The target is a bacterial DUF503 domain-containing protein.

Target sequence: MPAHCGVMTIELRFPEAQTLKDKRQVLHSLLDRLAARFNLSVAETDGNDLHQRAAIALACVANSPEHCREVLDKALALVESEPRAMVLSVEKEVG

Starting nanobody, numbered sequentially like the target: QVKLQQSGGGLVQPGGSLRLSCAASESTFSIYPAGWYRQAPGNQRELVATISVTDSTNYADSVKGRFTISRDNAKNTVYLQMNNLEPGDTAVYYCNLVLRLRPGDYEDYWGQGTQVTVSS

Predicted starting complex, target first:
């Protein structure tokens, strides 16, 4: 009851990546910035072998669902500020 | 199948403006991620601008402040407003729309290309 969990899945394209190494430089930089800026668990969840695609998941725990949404919304804004990545879809669940 | 129809290119003098359009012929989606790319002779296709599913936009450094990507979801159309055009902007411009078939399953659609020529 006092703890709430928020999970967000973001699917990304890296339009200028020509190799897996190109994508991973951008993706790992993004994951590092998310982890450094926010109190979140972050992981790549799909697309590991695709040079222009990835899925990431972000999870937070907070004492209100509003706080979970707030953190996830700010994390999404950080992802959207990355010019080398394009957000294809966002799914968010807070409970 | 979604078909993309491009329009709006042509010949313009340096400093001029053009507006490119990319319309989907039919759509099962009202919002999809989109981008504009360009390819000059002898060069690789390069990214110009993107607009995400959340309307966040990004631009190549070479066009920032001069080009604007936008979207009219009611018309299933993506635009590229190109201002203060330079000879280096001469290229065939292609639009790209990304259709989500299901979570994790996406299909790219490409326009036929439109020539933009900037010369005095």
């Amino acid at each position: 009851m006092p703890a709430h969990c928020g999970v967000m899945t973001i699917e990304l394209r890296f339009p200028e990546a020509q190799t897996l190494k190109d994508k991973r430089q951008v993706l790992h930089s993004l994951l590092d910035r998310l982890a450094a800026r926010f109190n979140l668990s972050v992981a790549e969840t799909d697309g590991n072998d695709l040079h222009q695609r990835a899925a990431i998941a972000l999870a937070c725990v907070a004492n209100s669902p509003e706080h979970c949404r707030e953190v996830l919304d700010k994390a999404l804004a950080l992802v959207e500020s990355e010019p080398r990545a394009m957000v294809l879809s966002v799914e968010k669940e807070v409970g | 199948q979604v078909k993309l129809q491009q329009s709006g290119g042509g010949l313009v003098q340096p400093g001029g403006s053009l507006r490119l359009s990319c319309a989907a012929s039919e759509s099962t989606f009202s919002i999809y991620p989109a981008g504009w790319y360009r390819q000059a002779p002898g060069n690789q296709r390069e990214l110009v601008a993107t607009i995400s599913v959340t309307d966040s936009t990004n631009y190549a450094d070479s066009v920032k402040g001069r080009f604007t990507i936008s979207r009219d979801n009611a018309k299933n159309t993506v635009y590229l407003q190109m201002n203060n055009l330079e000879p280096g902007d001469t290229a065939v411009y292609y639009c790209n729309l990304v259709l989500r078939l299901r979570p994790g399953d996406y299909e790219d659609y490409w326009g036929q290309g439109t020539q933009v020529t900037v010369s005095s």

All structures and effects here come from comparing computed interfaces, not from measurement.

What do Asn58→Lys + Leu99→Val, in CDR2 and CDR3, do to the starting nanobody?

Prediction: Predicted affinity rises, and this variant becomes the template. Asn58 only rests against target Pro83, whereas the longer lysine also hydrogen-bonds to the backbone of target Glu80, Glu82 and Ala85. Binder position 99 has no lasting contact either way, though neighbouring Val98 now touches target Arg13. Lysine is the likelier contributor, but the changes are not separated.

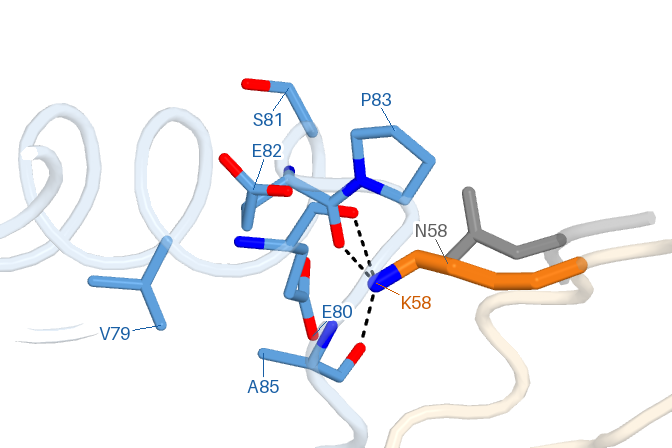
Asn58→Lys near target Glu80, Glu82, Pro83 and Ala85, with the old side chain gray, the new one orange and the target blue. Only one of the repeated predictions is pictured each time, with dashes for its possible hydrogen bonds; the text goes by what most predictions agree on, which may be fewer bonds.

How does CDR3 respond to Tyr106→Leu + Asp108→Glu?

Prediction: The result is a predicted loss, so the template stays. Leucine still packs against target Glu11 and Leu88, but lacks tyrosine's hydrogen bonds to target Glu11 and Ser89 and its contact with Arg53. Binder Arg100 also loses its salt bridge to Glu11. Glu108 pairs with target Arg53 as well as Arg13, apparently without compensating.

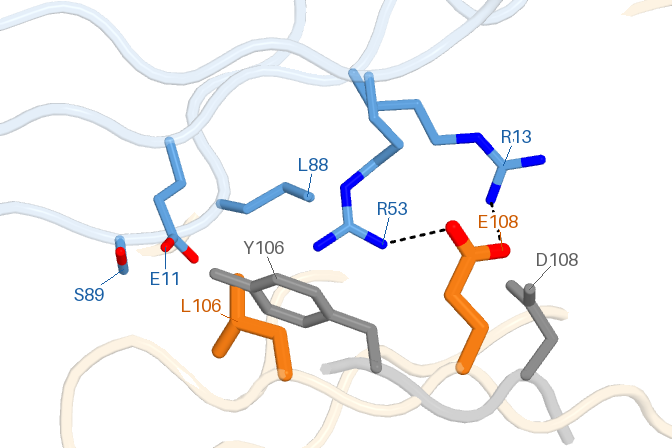
Tyr106→Leu + Asp108→Glu beside target Glu11, Arg13, Arg53, Leu88 and Ser89.

What follows from Lys58→Phe in CDR2 + Asn96→Tyr in CDR3?

Prediction: Predicted affinity falls sharply, and neither change is kept. Phenylalanine retains contact with target Pro83 but cannot donate lysine's hydrogen bonds. Asn96 only grazes target Arg13, while the larger tyrosine meets target Pro15 and Met86. The nanobody shifts, its framework Tyr37 replacing Leu47 against target Pro15 and Glu16, perhaps to accommodate the rings.

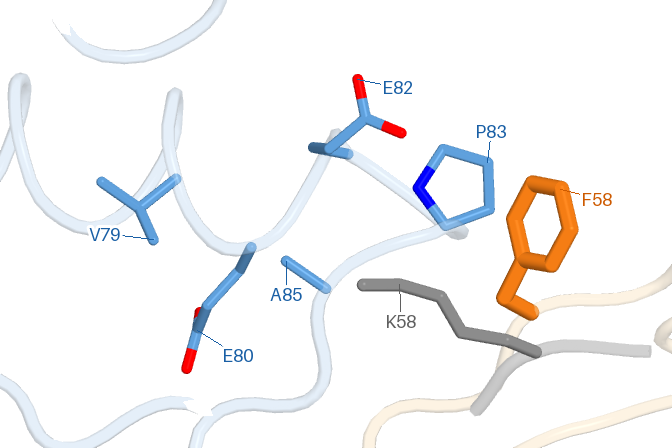
Lys58→Phe near target Glu80, Glu82, Pro83 and Ala85.

What happens in CDR2 with Ser52→Ile + Val53→Glu?

Prediction: A large predicted loss rules out the pair, and the model cannot place the nanobody reliably. In the template, both residues lie against target Val87, with which Val53 shares a backbone hydrogen bond. Isoleucine may crowd this strand, or glutamate's charge may suit the nonpolar Val87 and Leu88 poorly.

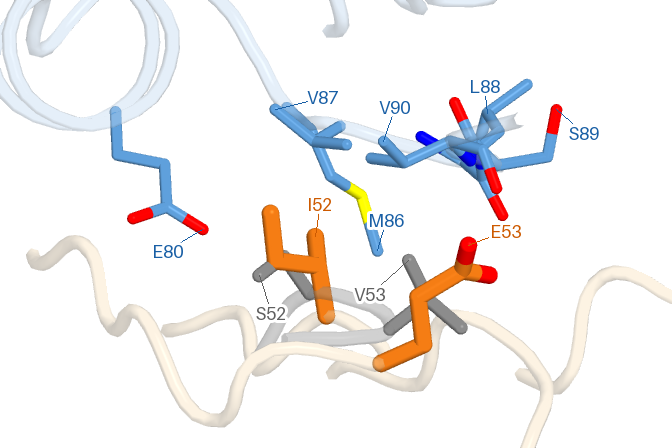
Ser52→Ile + Val53→Glu laid onto the template's pose, near target Val87, Leu88 and Ser89.

And with Val53→Ala + Lys58→His, in the same loop?

Prediction: This predicted gain sets a new template. Alanine keeps the backbone bond to target Val87 and packing against Leu88, giving up side-chain contact with Val87 and Ser89. Histidine retains only the Glu80 backbone bond, but lies against target Ser81 as well as Pro83. Binder Asn96 hydrogen-bonds to target Arg13, and Val98 trades Arg13 for Leu88. With several contacts gone, the reason for the gain is unclear.

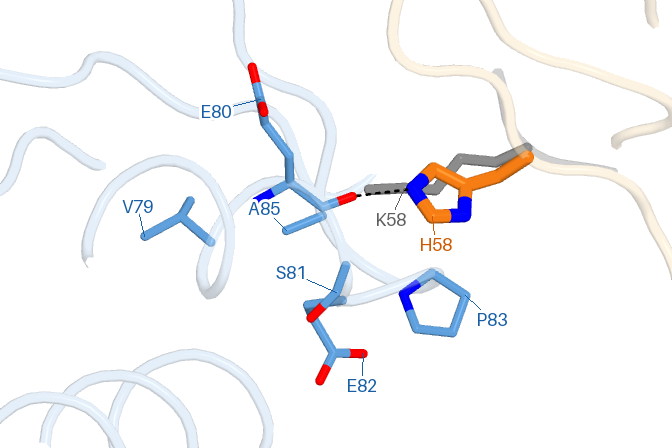
Lys58→His beside target Glu80, Ser81 and Pro83.

Where does Ile51→Phe in CDR2 + Tyr106→Lys in CDR3 lead?

Prediction: Predicted affinity drops steeply, no dependable pose emerges, and the template stands. Ile51 hardly reaches target Met86, so a ring there might disturb the nanobody itself. Lysine could pair with target Glu11, but removes tyrosine's flat packing surface and brings positive charge near target Arg53.

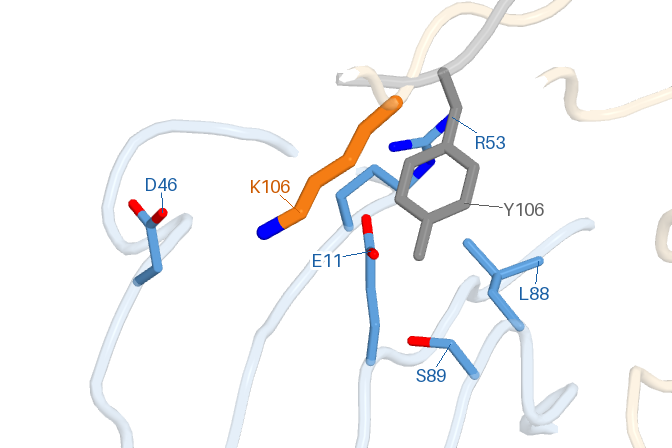
Tyr106→Lys near target Glu11, Arg53, Leu88 and Ser89.

How does Ile51→Met + Ser56→Tyr fare in CDR2?

Prediction: The pair brings a predicted loss and is dropped. Methionine, like isoleucine, only brushes target Met86. Tyrosine still packs against target Glu80 but loses serine's hydrogen bond to its backbone. That bond, the ring's bulk or altered packing around Met51 could each matter.

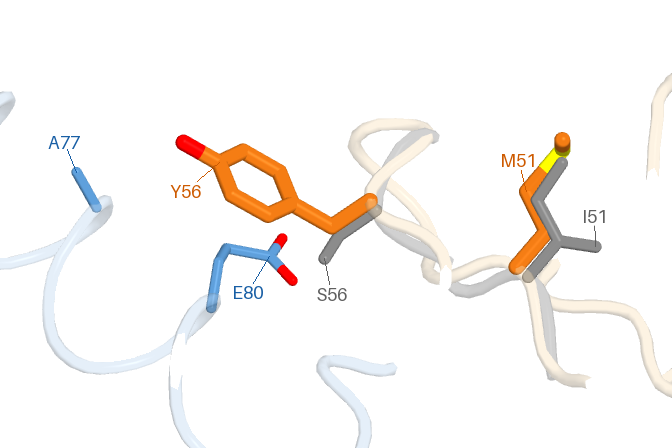
Ile51→Met + Ser56→Tyr near target Ala77 and Glu80.

What is the effect of Pro33→Glu in CDR1 + Thr54→Tyr in CDR2?

Prediction: A large predicted loss leaves the template in place, and the variant's pose is uncertain. Pro33 covers target Met86 and Leu88, a greasy patch probably ill-suited to glutamate. Thr54 hydrogen-bonds to target Glu80, and tyrosine holds its hydroxyl much farther out.

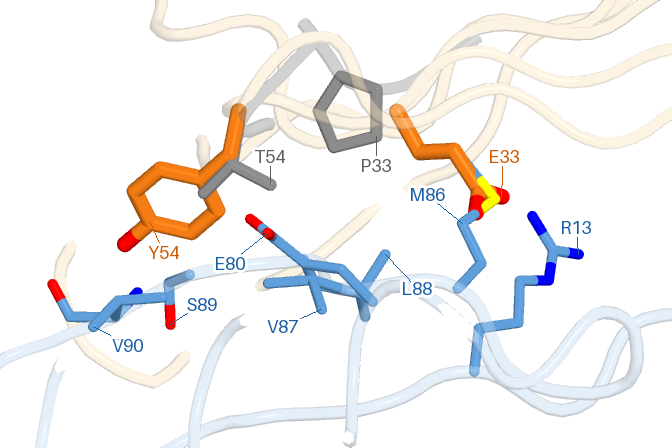
Pro33→Glu + Thr54→Tyr laid onto the template's pose, near target Glu80, Met86 and Leu88.

What about Ser52→Thr in CDR2 + Pro103→Tyr in CDR3?

Prediction: Predicted affinity falls a long way, with no settled pose, and both are discarded. Threonine adds a branch where serine meets target Val87. Pro103 has little contact with target Glu11, but its rigidity may shape the loop.

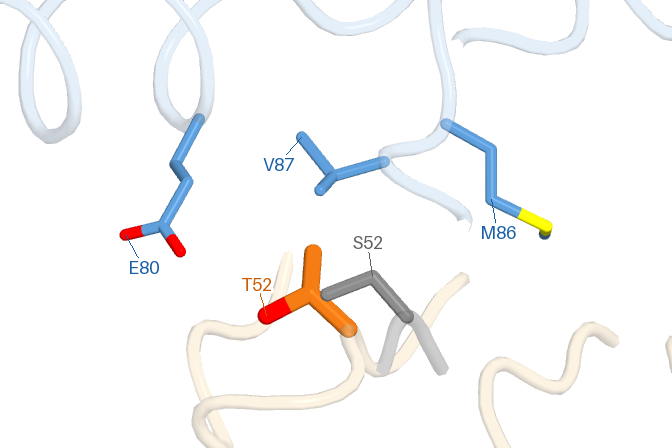
Ser52→Thr near target Glu80, Met86 and Val87.

How do Ala34→Thr in CDR1 + Gly104→Asp in CDR3 compare with the template?

Prediction: They give a large predicted loss and no reliable placement, so the template remains. Gly104 hydrogen-bonds through its backbone to target Glu11, which aspartate might repel. Ala34 scarcely meets target Met86, so threonine could act through the nanobody's own packing.

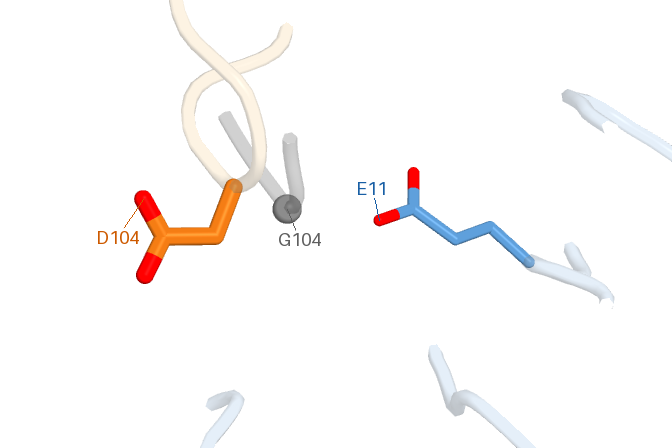
Gly104→Asp beside target Glu11.

What comes of Thr54→Ser in CDR2 + Tyr106→Ile in CDR3?

Prediction: Predicted affinity falls heavily, the pose becomes doubtful, and the pair is set aside. Serine keeps a hydroxyl that could reach target Glu80. Isoleucine cannot reproduce tyrosine's hydrogen bonds to target Glu11 and Ser89, making it the likelier cause.

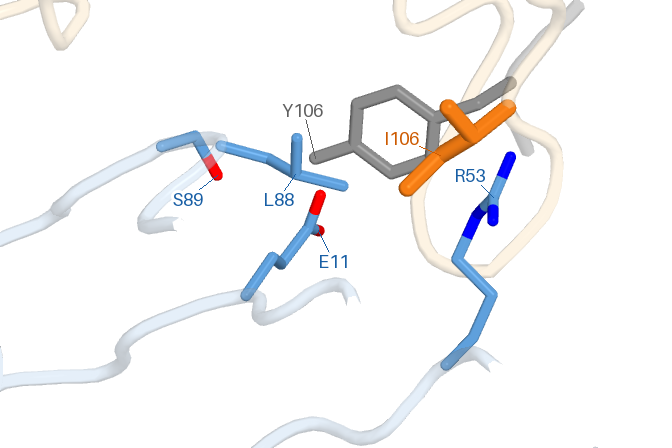
Tyr106→Ile near target Glu11, Arg53, Leu88 and Ser89.

What does Ala34→Thr in CDR1 + Asn96→Asp in CDR3 do?

Prediction: The predicted loss is large, with no trustworthy pose, and nothing carries forward. Asn96 hydrogen-bonds to target Arg13, and aspartate could in principle form a salt bridge there. Thr34 appears in both this round and the Gly104→Asp round, which casts suspicion on it without isolating it.

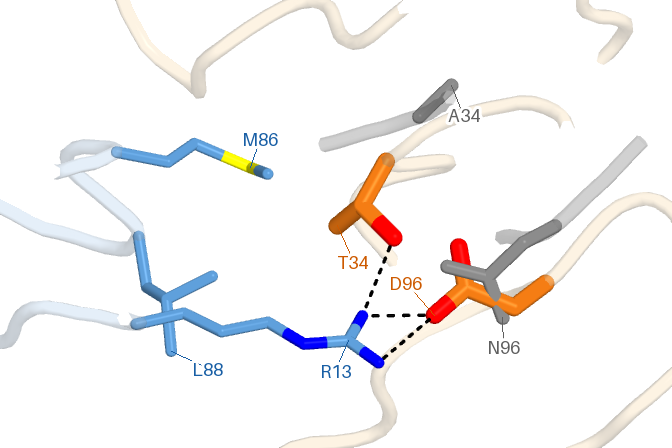
Ala34→Thr + Asn96→Asp near target Arg13, Met86 and Leu88.

How does the nanobody take His58→Tyr in CDR2 + Asp108→Thr in CDR3?

Prediction: Predicted affinity drops sharply and the model finds no clear pose, so the template holds. Threonine cannot keep aspartate's salt bridge to target Arg13. Tyrosine may be too long to bond to the backbone of target Glu80 as histidine does.

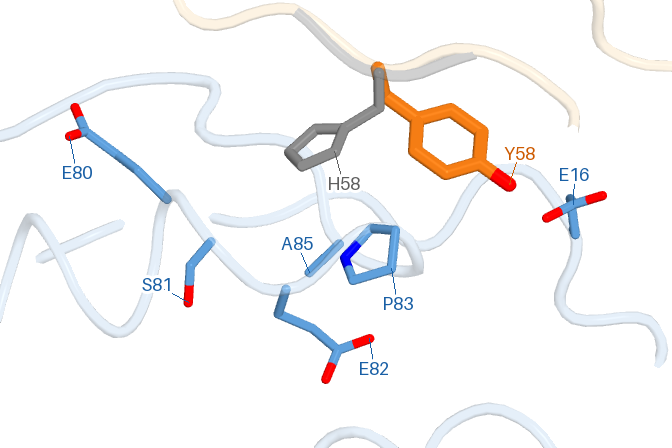
His58→Tyr laid onto the template's pose, near target Glu80, Ser81 and Pro83.

What results from Thr54→Asn in CDR2 + Gly104→His in CDR3?

Prediction: A large predicted loss, without a dependable pose, excludes both. Asparagine changes the reach of the donor facing target Glu80. Histidine is not acidic like the earlier aspartate, so position 104 may simply need glycine's smallness or flexibility beside target Glu11.

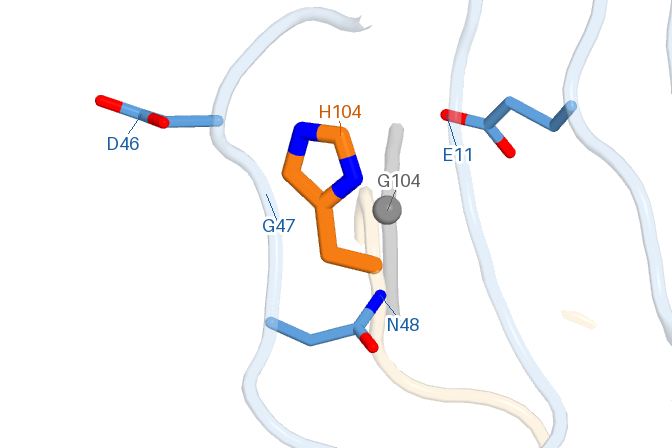
Gly104→His near target Glu11, Asp46 and Asn48.

What happens with Ser56→Val in CDR2 + Val98→Ile in CDR3?

Prediction: Predicted affinity rises, making this the template. Val98 touches target Leu88, while the longer isoleucine also reaches target Arg13 and Met86, plausibly filling the space better, although binder Pro33 loses Met86. Val56 packs against target Glu80 without serine's hydrogen bond. That bond therefore looks dispensable, and its absence alone probably does not explain the Tyr56 round.

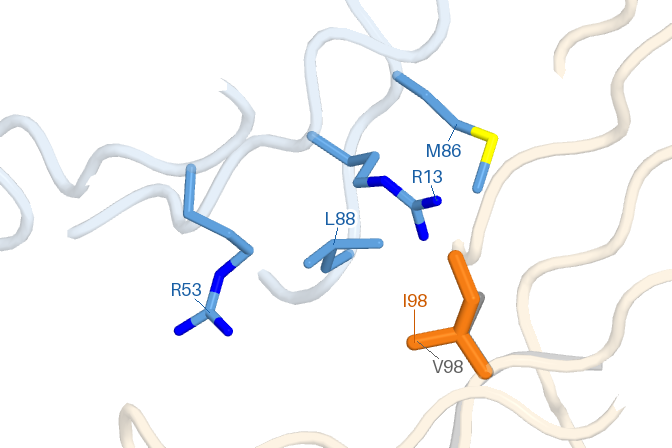
Val98→Ile among target Arg13, Arg53, Met86 and Leu88.

How does Thr54→Ile in CDR2 + Tyr106→Arg in CDR3 turn out?

Prediction: Predicted affinity falls steeply, the placement is unreliable, and the template is retained. Isoleucine lacks the hydroxyl that bonds to target Glu80. Arginine might pair with target Glu11, but replaces tyrosine's ring with a positive charge near target Arg53.

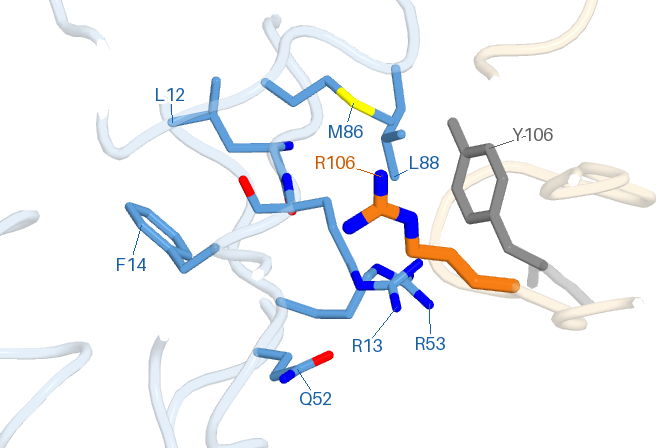
Tyr106→Arg laid onto the template's pose, near target Arg13, Arg53 and Leu88.

The best design carries Val53→Ala + Ser56→Val + Asn58→His + Val98→Ile + Leu99→Val, with a confidently modelled interface and a large predicted gain over the start.

Its sequence is: QVKLQQSGGGLVQPGGSLRLSCAASESTFSIYPAGWYRQAPGNQRELVATISATDVTHYADSVKGRFTISRDNAKNTVYLQMNNLEPGDTAVYYCNLIVRLRPGDYEDYWGQGTQVTVSS

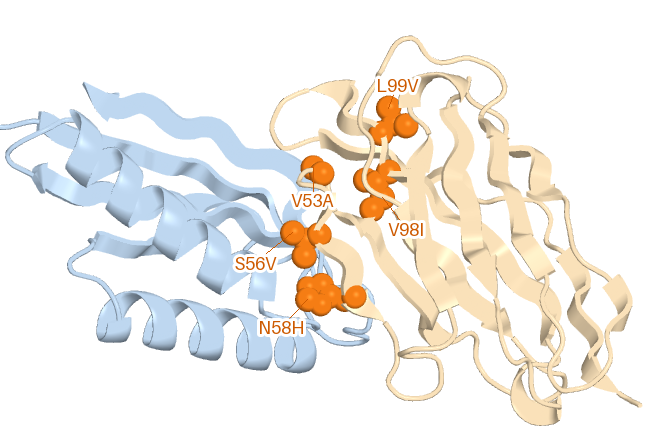
The final complex, with the target pale blue, the binder pale orange and side chains that differ from the start as orange spheres.

Against this target, the predictions favor a binder that pairs its backbone with target Val87, using small residues at 52 and 53, and covers target Met86 and Leu88 with nonpolar side chains such as Pro33 and Ile98. Around target Glu80 and Pro83, they favor the hydroxyl of Thr54, a compact residue at 56 and a donor such as histidine or lysine at 58. Framework Leu47 covers target Pro15 and Glu16.

In CDR3, they favor Arg100 facing target Glu11 and Glu91, an acid at 108 facing target Arg13, glycine at 104, and Tyr106, which combines packing with hydrogen bonds to target Glu11 and Ser89. They disfavor replacing Thr54, Gly104 or Tyr106, enlarging positions 34 or 52, adding phenylalanine or tyrosine to CDR2, and putting acids against the nonpolar patch. Since every change comes paired with another, each preference is an inference.